# Reading an antibody interface on a YdhG-like protein

The target is a YdhG-like domain-containing protein from Bacteroidota. Its site is mostly helical, with neighboring loops and a short stretch of strand.

Target sequence: MEALENYYLNKTEPNQSCLLALRSIILNQDKDINETQKWGMPCFCYKKKIFCYLWTNKKTNEPYILMVEGKLLDFPELEEGDRKKMKVLKVNPNQDLPIKTIETILQKALEFYRI

Starting antibody Fv: VH: EVQLVESGGGLVQPGGSLRLSCAASGFLFRMYDMNWVRQAPGKGLEWVGEILPKGFGYTTHYAESVKGRFTISRDDSKNSLYLQMNSLKTEDTAVYYCARLPKPKTISRQEREKPQPWGQGTTVTVSS VL: DIVMTQTPLSLSVTPGQPASISCKSSQSLLDSRGYTYLNWVLQKPGQSPQRLIYEASNRSSGVPDRFSGSGSGTDFTLKISRVEAEDVGVYYCMQDRGLITFGQGTKLEIK

Every structure and outcome here is computed, and none rests on a binding measurement. Antibody residues are marked VH or VL, and unmarked residues belong to the target. Numbering is sequential along each chain. Each mutant is made from, and compared with, the best design so far, called the incumbent.

## Mutant 1

Problem: What happens on changing VH Ile107 to Lys in CDR-H3?

Solution: Predicted binding is weaker, so the starting design stays. The isoleucine grazes Arg23, while the mutant cannot be placed reliably. A positive charge beside that arginine may be unwelcome.

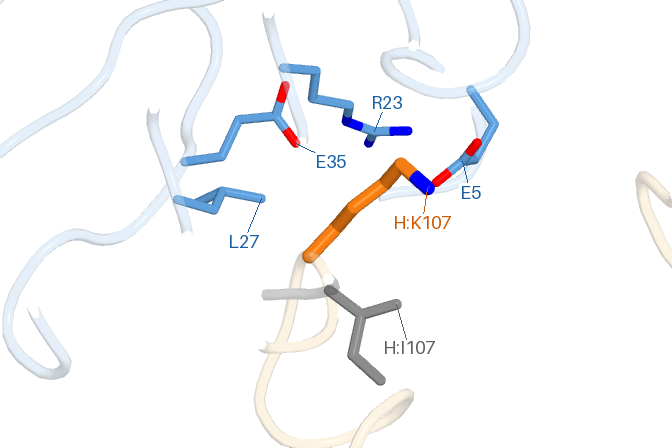
VH Ile107 to Lys, with the old side chain gray, the new one orange, and target Glu5, Arg23, Leu27 and Glu35 blue. These views use one predicted model apiece and draw its polar contacts as dashes; the text follows the consensus of the predictions, so the two can differ.

## Mutant 2

Problem: How does VH Phe56 to Ile, in CDR-H2, fare?

Solution: It weakens predicted binding and is dropped. The ring lies against Ala21, Ser24 and Ile25; with isoleucine, the complex is uncertain. A smaller, branched side chain probably covers this helical surface less well.

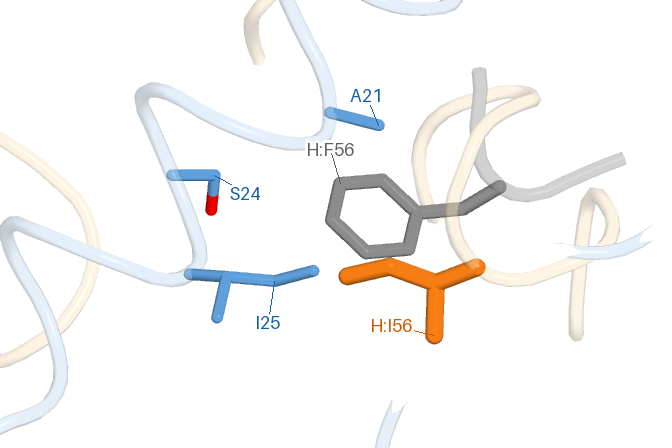
VH Phe56 to Ile, beside target Ala21, Ser24 and Ile25.

## Mutant 3

Problem: What follows from VH Lys105 to Gly in CDR-H3?

Solution: Predicted binding is stronger, and this mutant becomes the incumbent. Lysine only brushes Ser24, Leu27 and Asn28, whereas glycine makes a backbone-to-backbone hydrogen bond with Asn28. VL Arg33 also gains hydrogen bonds to Asn28. Glycine's flexibility may let the loop settle closer.

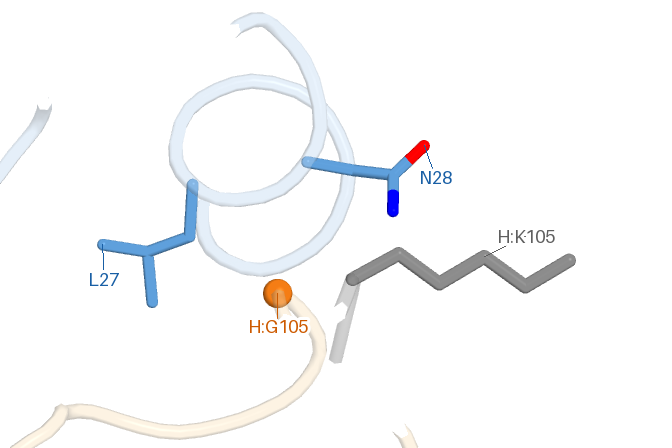
VH Lys105 to Gly, with target Leu27 and Asn28.

## Mutant 4

Problem: In CDR-H1, what does VH Arg30 to His do?

Solution: Predicted binding is far weaker, and arginine stays. It hydrogen-bonds to Gln16, which the shorter histidine may fail to reach, though the mutant's structure is too uncertain to tell.

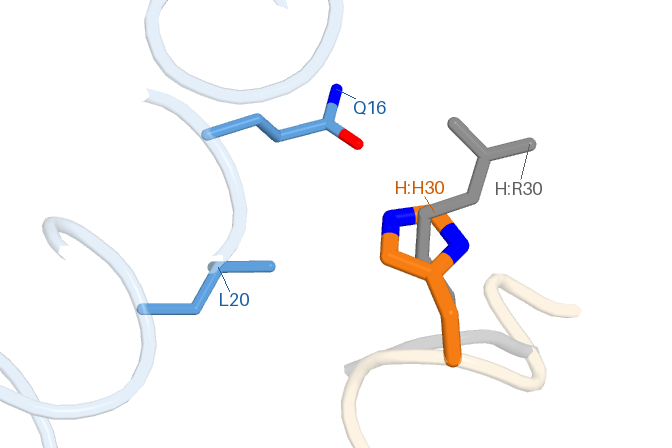
VH Arg30 to His, near target Gln16 and Leu20.

## Mutant 5

Problem: What about VH Lys54 to Thr in CDR-H2?

Solution: The incumbent holds, as predicted binding is much weaker. Lysine rests against Ser17, and no dependable arrangement emerges with threonine. The long, flexible side chain may be what suits this spot.

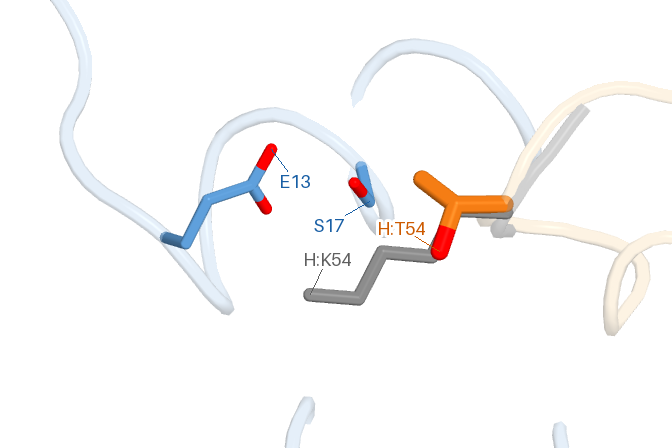
VH Lys54 to Thr, with target Glu13 and Ser17.

## Mutant 6

Problem: How does the design respond to VH Glu111 to Gly in CDR-H3?

Solution: Predicted binding weakens, so glutamate remains. It sits near the similarly charged Glu5, while glycine makes no lasting target contact. Removing a repulsion ought to help, so the contacts do not explain this result.

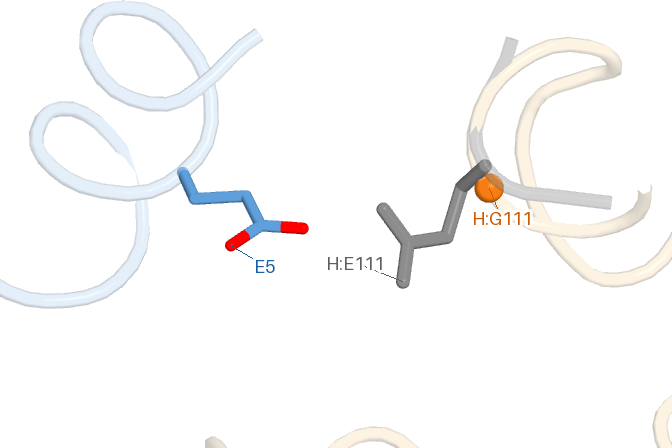
VH Glu111 to Gly, beside target Glu5.

## Mutant 7

Problem: What comes of pairing VH Pro104 to Ala, in CDR-H3, with VL Gly34 to Glu, in CDR-L1?

Solution: Predicted binding is far weaker, and neither is kept. The proline's backbone hydrogen-bonds to Asn28 and the glycine skims Lys31; the mutant has no trustworthy placement. Either substitution could alter a loop's shape, and their effects cannot be separated.

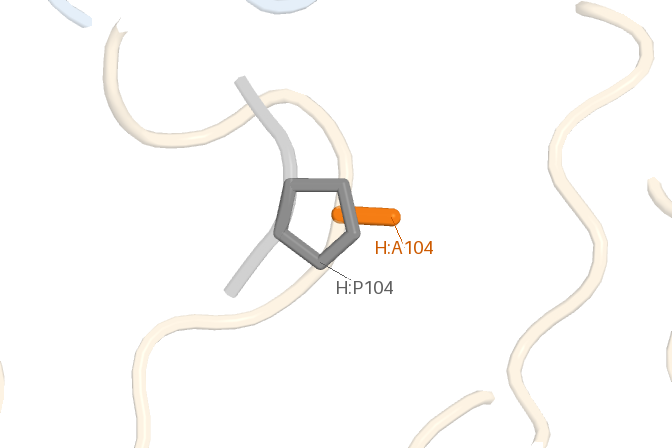
VH Pro104 to Ala, with no target residue close enough to draw.

## Mutant 8

Problem: And VH Gly55 to Tyr, in CDR-H2, together with VL Arg33 to Tyr, in CDR-L1?

Solution: The pair gives much weaker predicted binding and is set aside. The glycine lightly touches Ser17, Ala21 and Leu97. The arginine hydrogen-bonds to Asn28 and the Lys31 backbone, rests on Gln29 and forms a salt bridge with Glu103. The mutant's geometry is unresolved; crowding, lost polar contacts or both could be responsible.

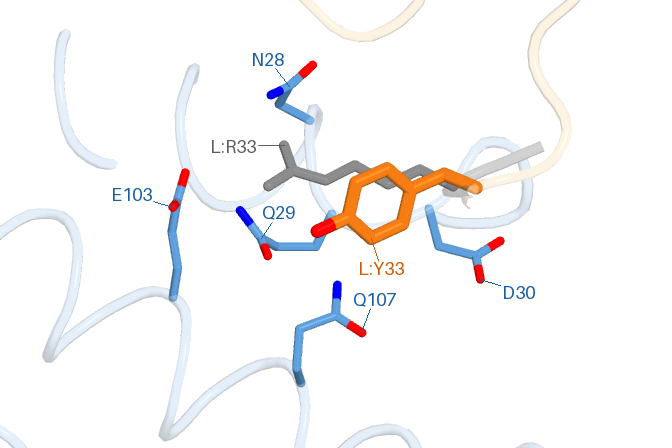
VL Arg33 to Tyr, among target Asn28, Gln29, Asp30, Glu103 and Gln107.

## Mutant 9

Problem: What results from VH Leu28 to Ser, in CDR-H1, plus VH Gln110 to Lys, in CDR-H3?

Solution: Predicted binding strengthens, and both enter the incumbent. Serine keeps leucine's contact with Leu9 and adds a hydrogen bond to Glu5, while lysine gives up glutamine's contact with Met1. VH Arg30 now meets Leu9, and VH Met31 meets Glu5 and Leu9. CDR-H1 seems better seated, but neither substitution can be credited alone.

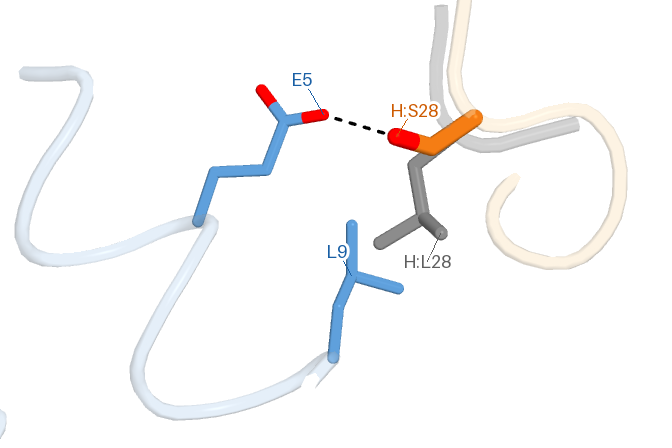
VH Leu28 to Ser, with target Glu5 and Leu9.

## Mutant 10

Problem: Back in CDR-H3, how does VH Glu111 to Val compare?

Solution: Predicted binding is far weaker, leaving the incumbent in place. Glutamate still lies near Glu5, and the valine mutant finds no clear position. Since glycine also loses, glutamate may support the loop's conformation.

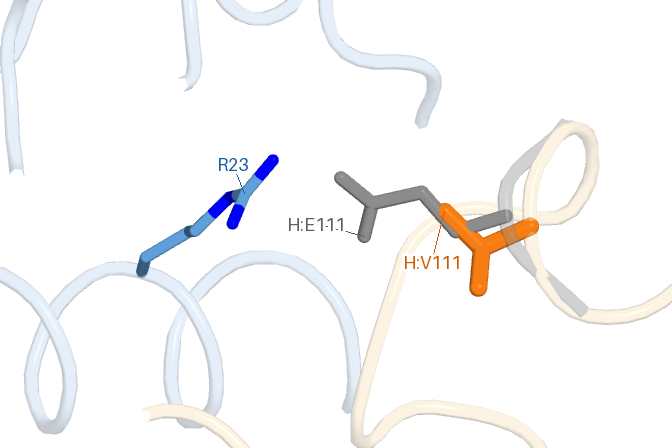
VH Glu111 to Val, with target Arg23.

## Mutant 11

Problem: What is the effect of VH Ile107 to Val in CDR-H3?

Solution: Predicted binding is about the same, so isoleucine stays. Both side chains just reach Arg23 and Leu27. This position appears to accept a similar nonpolar residue more readily than lysine.

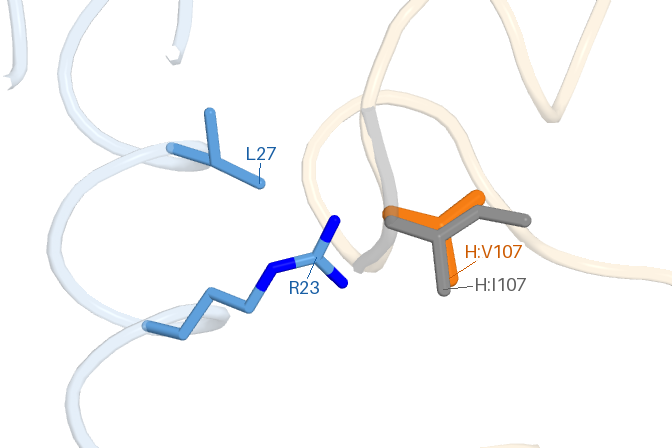
VH Ile107 to Val, near target Arg23 and Leu27.

## Mutant 12

Problem: Where does VH Lys54 to Tyr, in CDR-H2, lead?

Solution: To far weaker predicted binding, and lysine is retained. It now lies along Glu13 and Ser17, while tyrosine leaves the complex in doubt. With threonine also losing, lysine's flexibility and its charge near Glu13 may both matter.

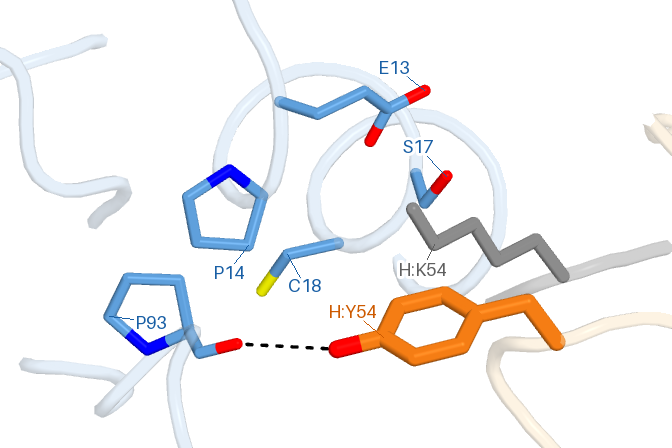
VH Lys54 to Tyr, with target Glu13, Pro14, Ser17, Cys18 and Pro93.

## Mutant 13

Problem: What if VH Arg30 to Ser, in CDR-H1, accompanies VH Thr106 to Val, in CDR-H3?

Solution: Predicted binding is much weaker, and both are discarded. Arginine contacts Leu9 and hydrogen-bonds to Gln16, and the threonine's backbone bonds to Ser24. The mutant's contacts cannot be read reliably. Losing arginine is a plausible cause, given mutant 4, but is not isolated here.

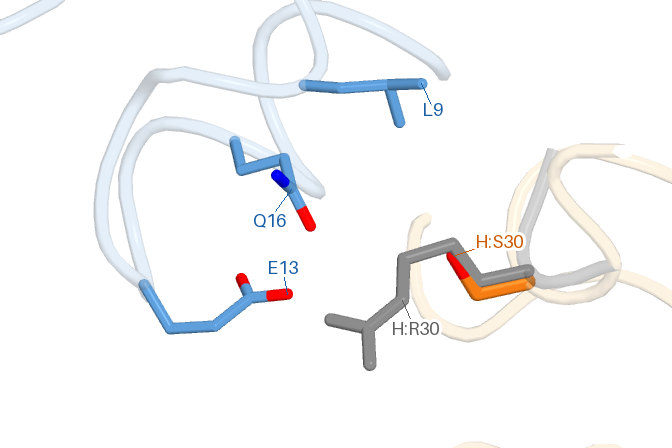
VH Arg30 to Ser, laid onto the earlier design's pose, with target Leu9, Glu13 and Gln16.

## Mutant 14

Problem: How does VL Arg33 to His, in CDR-L1, turn out?

Solution: Predicted binding hardly changes, and the incumbent stands. Histidine keeps the Gln29 contact and the Lys31 backbone bond, and hydrogen-bonds to the backbone of Asn28. The Glu103 salt bridge disappears, while VH Ser28 gains packing against Glu5. That bridge therefore seems dispensable.

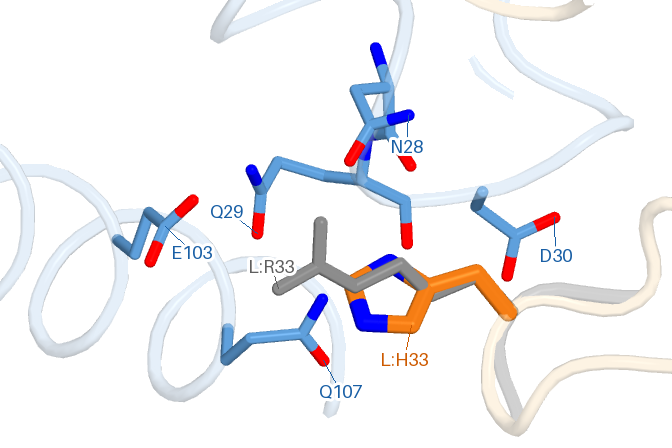
VL Arg33 to His, among target Asn28, Gln29, Asp30, Glu103 and Gln107.

## Mutant 15

Problem: What does VH Pro53 to Ile do in CDR-H2?

Solution: Predicted binding is far stronger, making this the incumbent. Proline has no consistent target contact, whereas isoleucine presses against Leu20. Covering that hydrophobic side chain, perhaps helped by a freer backbone, apparently outweighs the lost hydrogen bond from VH Thr106 to Ser24.

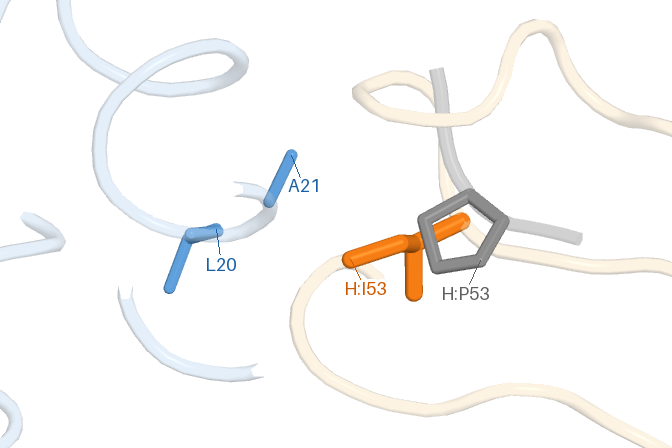
VH Pro53 to Ile, beside target Leu20 and Ala21.

## Mutant 16

Problem: In CDR-L1, what follows from VL Gly34 to Ala?

Solution: Predicted binding is essentially level, so glycine stays. Alanine turns a glancing touch on Lys31 into packing, but VL Arg33 loses a hydrogen bond to Asn28. The changes may cancel.

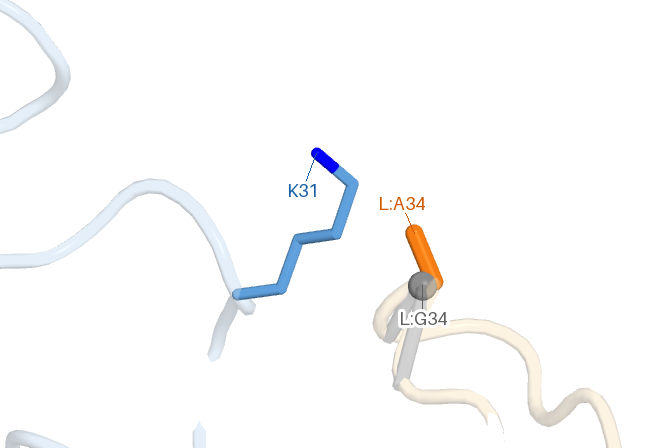
VL Gly34 to Ala, next to target Lys31.

## Mutant 17

Problem: How does VH Gly55 to Val, in CDR-H2, fare?

Solution: It makes predicted binding far weaker and is not adopted. Glycine skirts Ser17, Ala21 and Leu97, and valine yields no convincing complex. The position may lack room for a bulky side chain, or need backbone angles that favor glycine; either would also fit mutant 8.

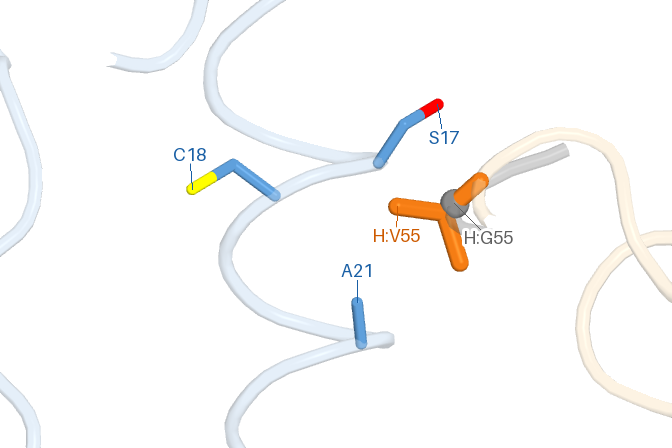
VH Gly55 to Val, with target Ser17, Cys18 and Ala21.

## What this target wants

The best design is mutant 15, with far stronger predicted binding than the start. It carries VH Leu28 to Ser, VH Pro53 to Ile, VH Lys105 to Gly and VH Gln110 to Lys.

Its sequence: VH: EVQLVESGGGLVQPGGSLRLSCAASGFSFRMYDMNWVRQAPGKGLEWVGEILIKGFGYTTHYAESVKGRFTISRDDSKNSLYLQMNSLKTEDTAVYYCARLPKPGTISRKEREKPQPWGQGTTVTVSS VL: DIVMTQTPLSLSVTPGQPASISCKSSQSLLDSRGYTYLNWVLQKPGQSPQRLIYEASNRSSGVPDRFSGSGSGTDFTLKISRVEAEDVGVYYCMQDRGLITFGQGTKLEIK

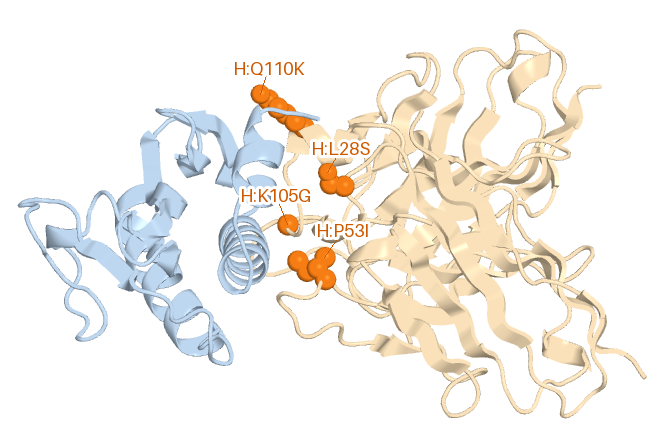
The whole final complex, with the target pale blue, the binder pale orange and side chains that differ from the start as orange spheres.

The predictions favor hydrophobic cover on the helices: VH Ile53 on Leu20, and the aromatic VH Phe56 across Ala21, Ser24, Ile25 and Ile99. VH Met31, never varied, spans Glu5, Tyr8, Leu9 and Leu20. Alongside, they favor long, positive side chains, with VH Arg30 reaching Gln16 and VH Lys54 lying on Glu13 and Ser17. VH Ser28 touches Leu9, although its Glu5 hydrogen bond is absent from the final model.

Around Asn28, they favor hydrogen bonding, through the backbone of VH Gly105 and through VL Arg33, where histidine serves about as well. Also never varied, VL Tyr35 bonds to the backbones of Leu27 and Asp30, and VH Arg109 to Asn34 and the Lys31 backbone.

They disfavor bulk in place of VH Gly55, lysine in place of VH Ile107, and the tested replacements of VH Arg30, VH Lys54 and VH Phe56. They also favor keeping VH Glu111 over glycine or valine, despite its apparent charge conflict with Glu5.